# Reshaping a minibinder against a helix-turn-helix DNA binding protein

The starting design is an 89-residue minibinder with four helices, lying against a helix-turn-helix DNA binding protein. All structures and binding effects described here come from computation, not from experiment.

Target sequence: MARSKVVSIQATPRRSHKSSTAKIQAETLRKASRAGLPWEDDEVARLAQGIAADETSREIALSLGRTYYGVMGARTHVRFALDHWDALVPVAKDARKKAR

Starting design: HKLSKEQKLALVLQFFKPFLRKYPGDNGFVFLRRFKKIAREIKKENPDISKADLFEKVLERLAKEFNIDLEEALYSFEAVLEELEEENQ

In silico complex, binder last:
């Protein structure tokens, strides 16, 4: 027996507060021919250009044929690495020094 | 300063490129949470660990989790970094 959620549905203002990121994700998903595929060198270069030029993640995603969430994920890795640059460089130098 | 902002961004993105392939749906949001959690665990075991050693050990655990050859990635990162620094001189 369905109790009908009519009252709770009618009283749910959360529909009017749908996240703008979800709307951007849906928009970019429609043209995301590259979503889920490996990132190529030219895509990485384009992403770096976009970030340096202060482009929005929406603009970059549409340009790459990727989703908004995909670009946001990549930006999270960038932020992490830049926050830890002083640790990353010595680690990389040690790794190269050990390579035989 | 030897590298431009764009050069740093490109280099960093090339380093993380293999991690970006791991999930349709943005492992990037999970990545930071995993890094912080692993870092806290390692600091508990080694309270005096240097920042660089901590970072390396966390990367080792993450690379294992993602099945990524960390040594190759770090080698490639440093090799390109050195090349860019020489070009900017």
């Amino acid at each position: 027996m369905a109790r009908s959620k009519v009252v709770s549905i009618q009283a749910t203002p959360r529909r009017s507060h749908k996240s703008s990121t979800a709307k951007i994700q849906a928009e970019t998903l429609r043209k995301a021919s590259r979503a889920g595929l490996p990132w190529e060198d030219d895509e990485v270069a384009r992403l770096a250009q976009g970030i340096a030029a202060d482009e929005t993640s929406r603009e970059i995603a549409l340009s790459l044929g990727r989703t908004y969430y995909g670009v946001m994920g990549a930006r999270t890795h960038v932020r992490f690495a830049l926050d830890h640059w002083d640790a990353l460089v010595p680690v990389a130098k040690d790794a190269r020094k050990k390579a035989r | 300063h030897k590298l431009s902002k764009e050069q740093k961004l490109a280099l960093v993105l090339q380093f993380f490129k293999p991690f970006l392939r791991k999930y349709p749906g943005d492992n990037g949001f999970v990545f930071l949470r995993r890094f912080k959690k692993i870092a806290r665990e390692i600091k508990k075991e080694n309270p005096d660990i240097s920042k660089a050693d901590l970072f390396e050990k966390v990367l080792e655990r993450l690379a294992k989790e993602f099945n990524i050859d960390l040594e190759e990635a770090l080698y490639s990162f440093e090799a390109v970094l050195e090349e860019l620094e020489e070009e900017n001189q």

Binder helix 1 lies across a largely nonpolar target surface that includes Trp39, Val44, Ala48 and Val78. Helices 2 and 3 gather around target Phe80, and helix 4 follows the target from Trp85 to Ala99. Each step mutates the best binder so far, called the parent, and is compared with it.

## Helix 1 and the adjoining loop

Step 1 is L13A, which shortens a leucine resting against target Val44, Leu47, Ala48 and Val78. Predicted affinity increases, and the mutation is kept. Alanine only grazes that surface, but binder Leu9 now reaches target Leu82, Leu11 reaches target Trp85, and Arg21 pairs with target Glu40. A few other contacts disappear. The leucine may have been too bulky for the helix to settle well.

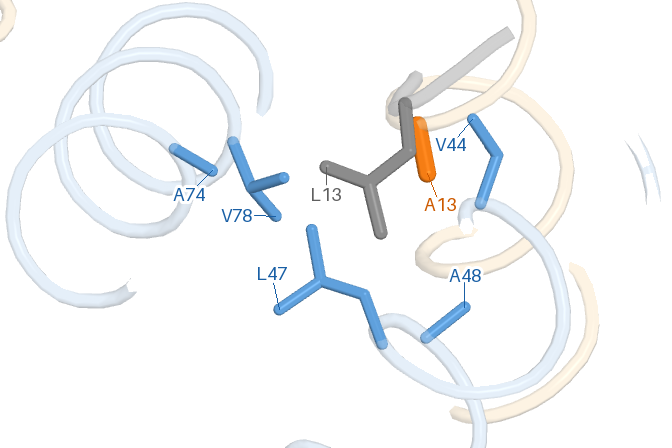
L13A beside target Val44, Leu47, Ala48 and Val78, with the old side chain gray, the new one orange and target residues blue. In every panel, a dashed line is a polar contact in that particular model; the description keeps to bonds found in a majority of the models.

Step 2 combines K5R/K8R/D26E/F29P. Lys8 touches target Trp85 and Phe29 brushes target Thr76, while Lys5 and Asp26 have no steady partner. The modelled interaction gets stronger, making this the parent. Arg5 forms a salt bridge with target Asp54 and a hydrogen bond to the backbone of target Ala52, and Glu26 reaches target Tyr69. Longer reach may help, though no single mutation can be credited.

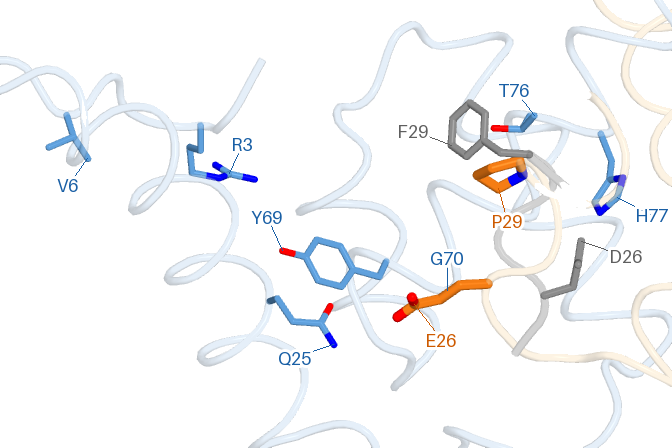
D26E and F29P near target Tyr69, Gly70, Thr76 and His77.

In step 3, L20F/E26Q/P29A/F31L, the old residues meet target Trp39 and Ala74 (Leu20), Tyr69 (Glu26), Thr76 (Pro29, lightly), and His77 and Phe80 (Phe31). Predicted affinity hardly moves, so the parent stays. Phe20 adds target His77 and Val78, but positions 26 and 29 lose their partners and Leu31 misses Phe80. Gains and losses may cancel.

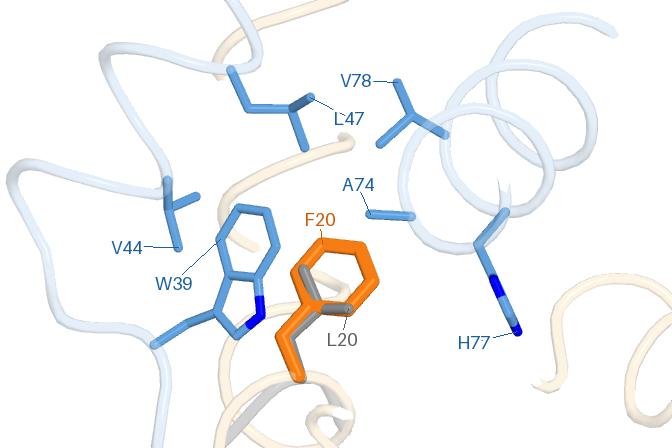
L20F among target Trp39, Val44, Leu47, Ala74, His77 and Val78.

Step 4 tries L9Q/K17L/Y75K. Leu9 sits against target Ile51, Ala52 and Leu82, Lys17 forms a salt bridge with target Asp41, and Tyr75 lies along target Arg96 and Ala99. The calculation strongly disfavors the set. Gln9 puts a polar amide among the same nonpolar neighbours, Leu17 cannot pair with Asp41, and Lys75 loses contact. Each could be costly.

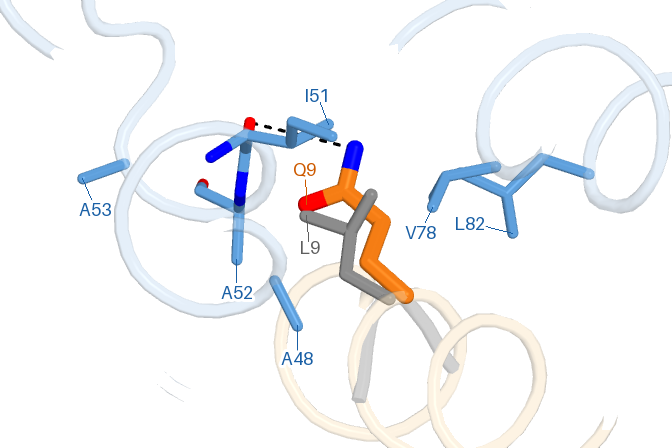
L9Q near target Ile51, Ala52 and Leu82.

Step 5, A10P/E26D/L59V, replaces a light touch on target Ala48, the contact with target Tyr69, and a leucine with no steady target partner. This variant is less likely to bind, by the model. Pro10 sits closer to Ala48 and Asp26 keeps Tyr69, but binder Arg5 and Glu6 lose their contacts with target Ala52. Proline lacks the backbone NH that helices rely on and may distort helix 1.

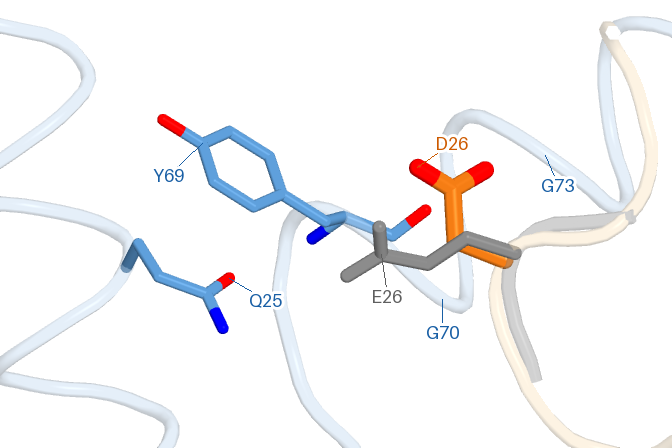
E26D near target Tyr69, Gly70 and Gly73.

## Around target Phe80 and Arg96

Step 6 introduces F15L/G28Y/F35S/E78D. Phe15 touches target Leu88, Gly28 skims target Gly73, Thr76 and His77, Phe35 meets target Phe80 and His84, and Glu78 pairs with target Arg96. Predicted affinity decreases. Asp78 adds a salt bridge to target Lys93, yet Ser35 contacts nothing steadily and binder Phe16 also leaves Phe80. Thinner cover around that ring may outweigh the added pairing.

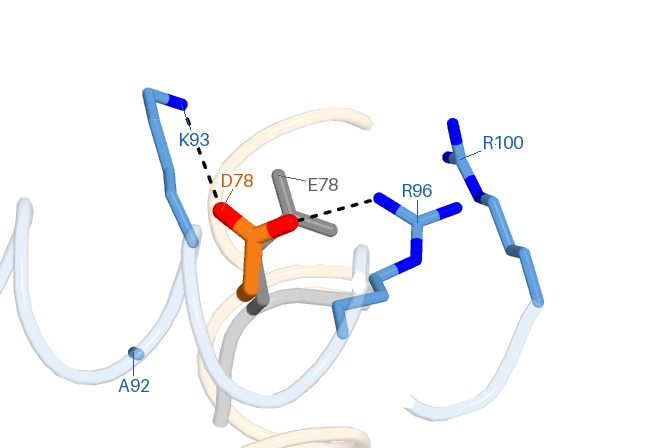
E78D beside target Ala92, Lys93 and Arg96.

A79K, step 7, lengthens an alanine at the edge of target Arg96. It is predicted to be harmless, with no gain, and is not kept. Lysine lies more fully against the arginine, but their like charges may offset the extra contact.

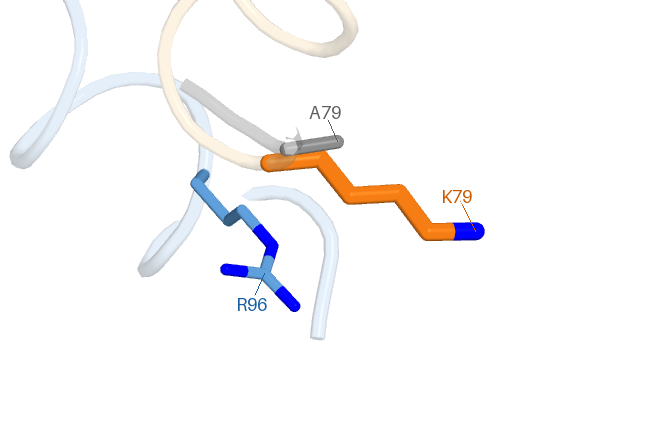
A79K next to target Arg96.

Step 8 is R5K/E26D/F35Y/E56Q. Arg5 holds target Ala52 and Asp54, Glu26 touches target Tyr69, Phe35 meets target Phe80 and His84, and Glu56 touches target Val91 close to the negative Asp94. The calculation shows no clear preference, and the parent remains. Tyr35 gains a hydrogen bond to His84 and Gln56 removes the repulsion, perhaps balancing the polar bonds that Lys5 gives up.

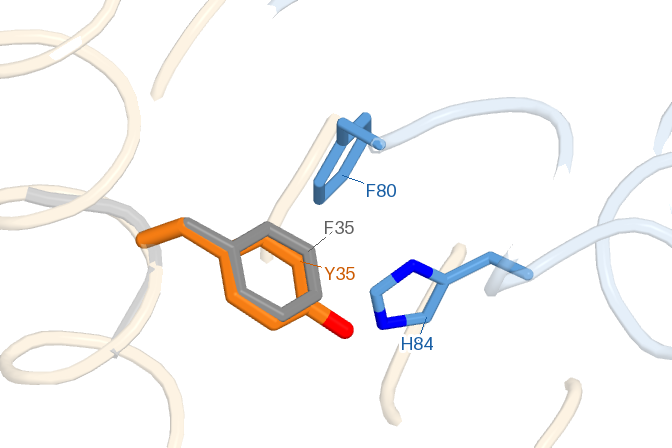
F35Y beside target Phe80 and His84.

## Helix 1 and the aromatic contacts

Step 9 brings R5N/Q14M/K17R/F55Q. Arg5 and Lys17 pair with target Asp54 and Asp41, Gln14 grazes target Val44, and Phe55 nestles among target Phe80, His84, Ala87 and Leu88. The design is far less likely to bind, by the model. It cannot be placed reliably on the target, so its contacts are unknown. Losing the Phe55 ring is one plausible cause.

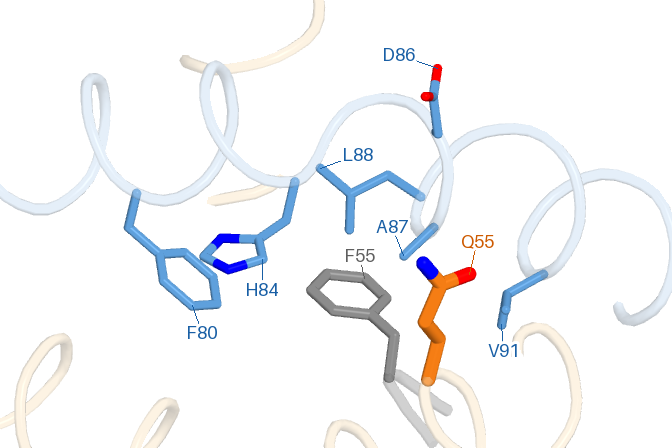
F55Q with target Phe80, His84, Ala87 and Leu88.

Step 10 applies F16Q/R21W/L74Y/E85W. The old residues meet target His77, Phe80 and Ala81 (Phe16), Pro38 and Glu40 (Arg21), Val91, Ala92 and Ala95 (Leu74), and Lys93 (Glu85, faintly). Predicted affinity falls sharply, and no dependable arrangement emerges. Making a central ring polar while adding bulk elsewhere could spoil the fit in several ways.

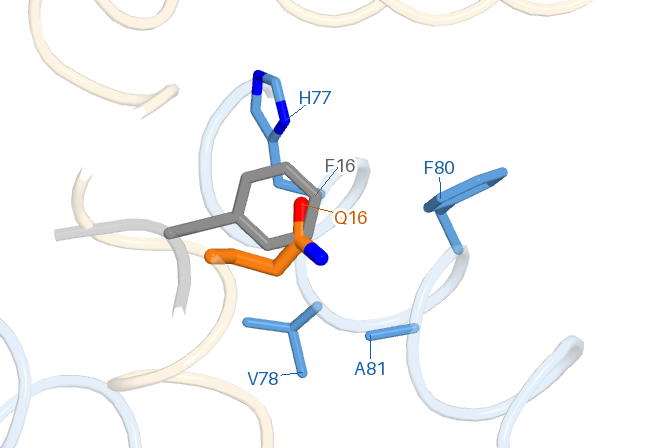
F16Q with target His77, Phe80 and Ala81.

In step 11, R8A/L20Y/E82I, Arg8 lies against target Trp85, Leu20 against target Trp39 and Ala74, and Glu82 pairs with target Arg96. The set is predicted to be very harmful, and the complex becomes uncertain. Phenylalanine was tolerated at position 20, so ring size alone is an unlikely cause. The tyrosine hydroxyl or the removal of either charged side chain could matter.

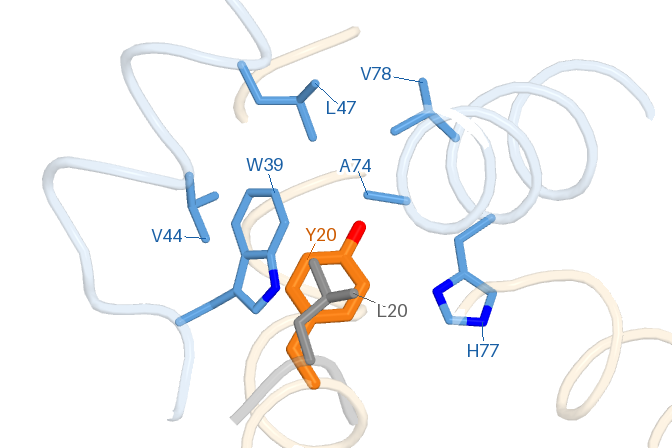
L20Y with target Trp39, Val44, Leu47 and Ala74.

Step 12 makes E6D/L9M/A13D/E56S. Glu6 touches target Ala52, Leu9 target Ile51, Ala52 and Leu82, and Glu56 target Val91, while Ala13 faces target Val44, Ala48 and Val78. The modelled interaction gets much weaker, with no trustworthy placement. Asp13 is a suspect, since burying a charge against nonpolar residues costs it its contact with water.

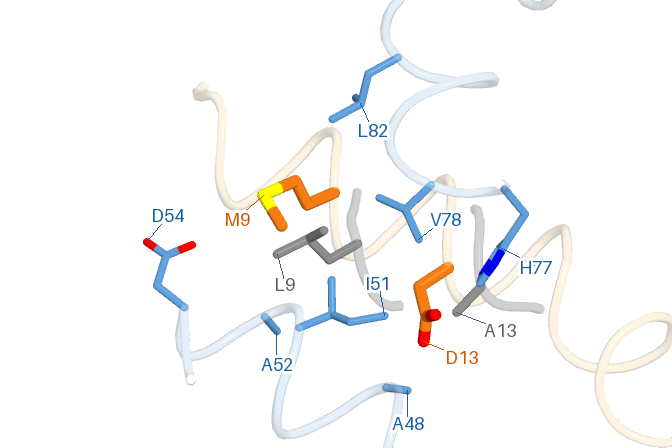
L9M and A13D with target Ala48, Ile51, Val78 and Leu82.

## The rim of the interface

Step 13, F19L/E26Y/E78I, alters contacts with target His77, Tyr69 and Arg96, respectively. Predicted affinity is essentially unchanged, and the parent stands. Leu19 keeps His77, Tyr26 has no steady partner, and Ile78 still lies against target Ala92, Lys93 and Arg96 without a salt bridge. That bridge seems dispensable here, perhaps because binder Glu82 also pairs with Arg96.

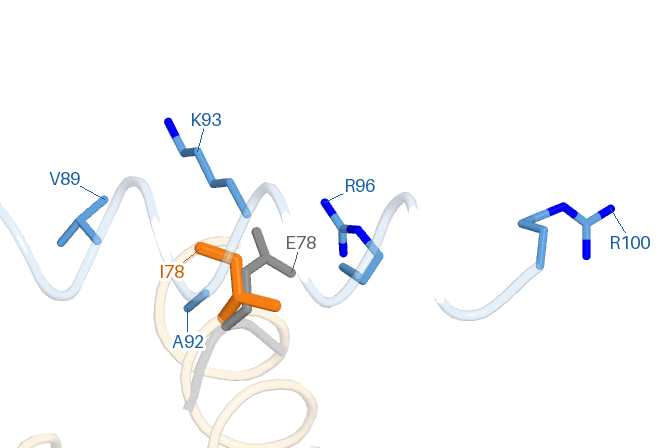
E78I beside target Ala92, Lys93 and Arg96.

Step 14 reverses a charge with E56R, where Glu56 touches target Val91 near Asp94. The calculation neither favors nor disfavors it, so it is not adopted. Arg56 pairs with Asp94 and hydrogen bonds to the Val91 backbone, but also approaches target Lys98. One repulsion may simply replace another.

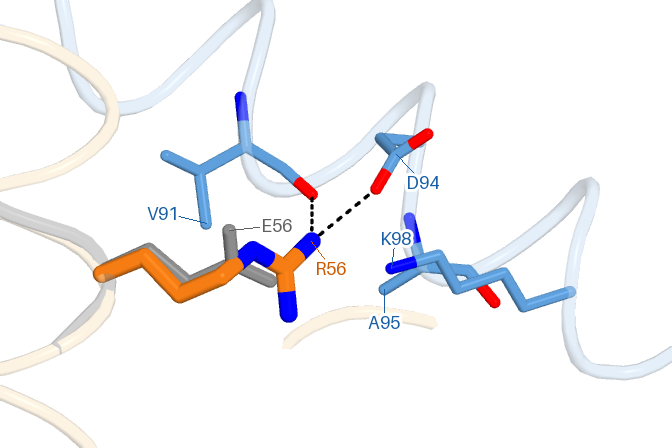
E56R near target Val91, Asp94 and Lys98.

Step 15 is E26M/G28L/Y75W. Glu26 touches target Tyr69, Gly28 skims target Gly73, Thr76 and His77, and Tyr75 lies along target Arg96 and Ala99. The calculation disfavors this combination. Trp75 keeps both partners, but Met26 loses Tyr69, and binder Phe16 and Phe35 lose target Phe80 and His84, respectively. As in step 6, a side chain at position 28 may crowd a close approach.

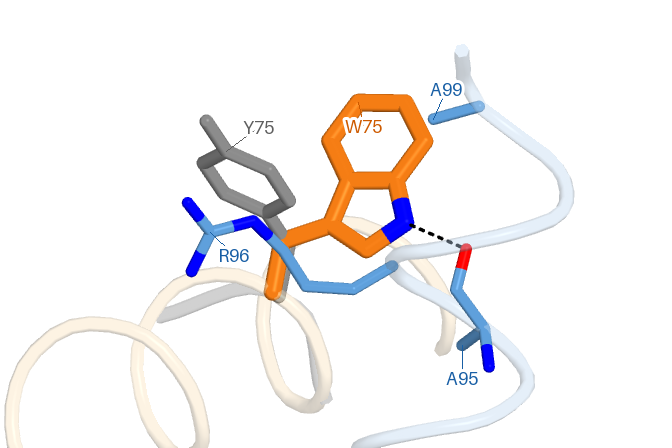
Y75W beside target Ala95, Arg96 and Ala99.

E85K, step 16, changes a glutamate that only just reaches target Lys93. The design is about as likely to bind, by the model, and the parent is retained. The two lysines now sit close together, but water probably screens their charges at this edge.

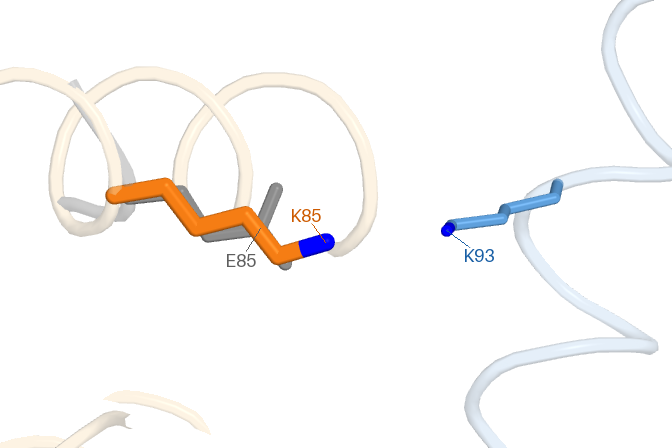
E85K near target Lys93.

## The surfaces at target Trp39, Phe80 and Leu88

Step 17 tests L20E alone, replacing the leucine against target Trp39 and Ala74. Predicted affinity drops. Glu20 keeps both neighbours and hydrogen bonds to target His77, while nearby contacts shift. That bond probably cannot repay the cost of placing a carboxylate in a largely nonpolar pocket.

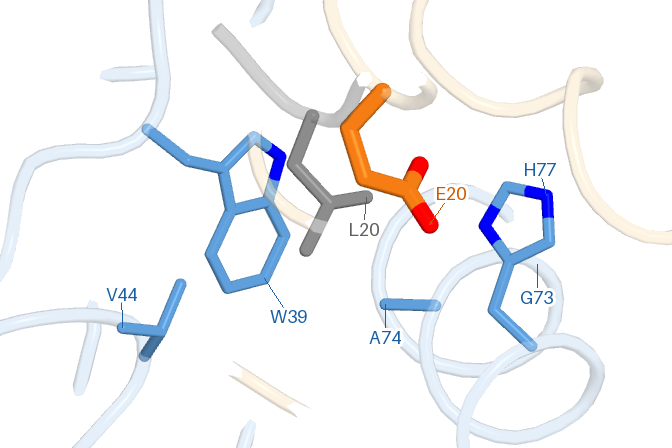
L20E among target Trp39, Val44, Ala74 and His77.

Step 18 joins F55I/F77I/E85D. Phe55 meets target Phe80, His84, Ala87 and Leu88, Phe77 meets target Trp85, Leu88, Val89 and Ala92, and Glu85 grazes target Lys93. The modelled interaction weakens greatly. Ile55 keeps His84 and reaches target Val91 but loses the rest, Ile77 only brushes Trp85 and Leu88, and Asp85 changes little. The branched side chains seem unable to fill the space of the rings.

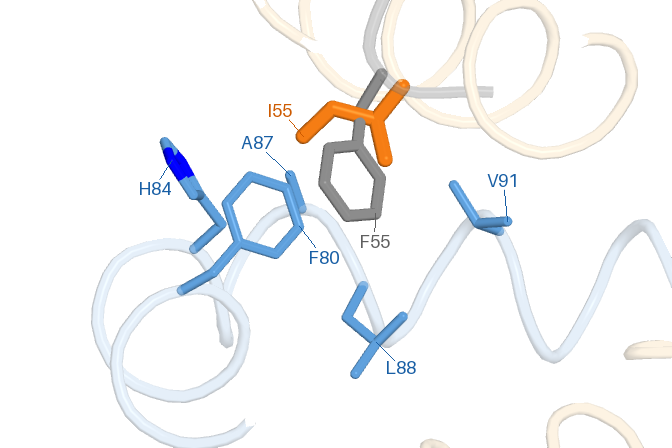
F55I near target Phe80, His84, Leu88 and Val91.

Step 19 is E6K/L20F/F35Y. Glu6 touches target Ala52, Leu20 target Trp39 and Ala74, and Phe35 target Phe80 and His84. The calculation favors the set, and it is kept. Phe20 extends to target Val44, Leu47 and His77, Lys6 keeps Ala52, and Tyr35 keeps Phe80. Binder Gln14 hydrogen bonds to the backbone of target Asp41, while Arg21 loses target Glu40. Fuller filling of the pocket may help, but L20F and F35Y each appeared earlier in neutral sets, so the credit belongs to the combination.

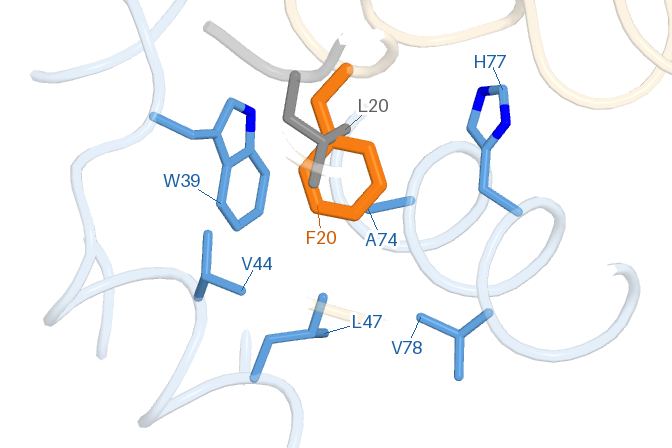
L20F among target Trp39, Val44, Leu47, Ala74 and His77.

## What this target wants from a binder

The best design is that of step 19, carrying K5R/E6K/K8R/L13A/L20F/D26E/F29P/F35Y. Its predicted affinity is far above that of the start, and its interface is modelled with confidence.

Final design: HKLSRKQRLALVAQFFKPFFRKYPGENGPVFLRRYKKIAREIKKENPDISKADLFEKVLERLAKEFNIDLEEALYSFEAVLEELEEENQ

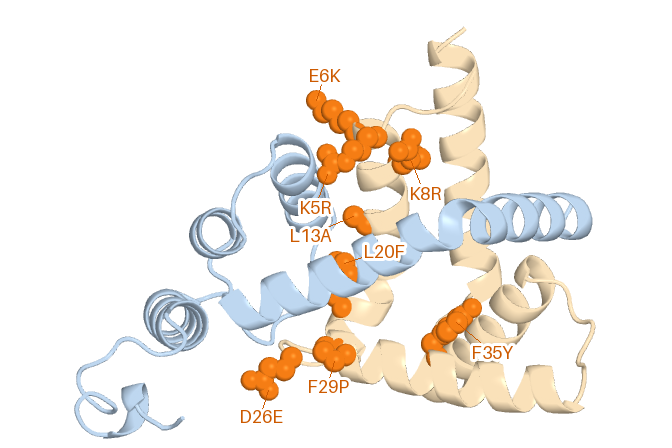
The final complex, with the target pale blue, the binder pale orange and side chains that differ from the start as orange spheres.

The predictions favor a broad nonpolar interface. On binder helix 1, that means leucine at 9, a small alanine at 13, and phenylalanine at 20 in the pocket by target Trp39. Binder Phe16, Phe31, Phe55 and an aromatic residue at 35 surround target Phe80, while Phe77 covers target Trp85 and Leu88. Most of these preferences are inferred from grouped mutations, and among these positions only 13 and 20 were changed alone.

The favored designs also keep binder Lys17 paired with target Asp41 and Glu82 with target Arg96, whereas single changes at rim positions 56, 79 and 85 make little predicted difference. The calculations suggest avoiding polar or charged groups at 9, 13, 16 and 20, proline at 10, bulk at 28, and smaller replacements for the rings at 35, 55 and 77.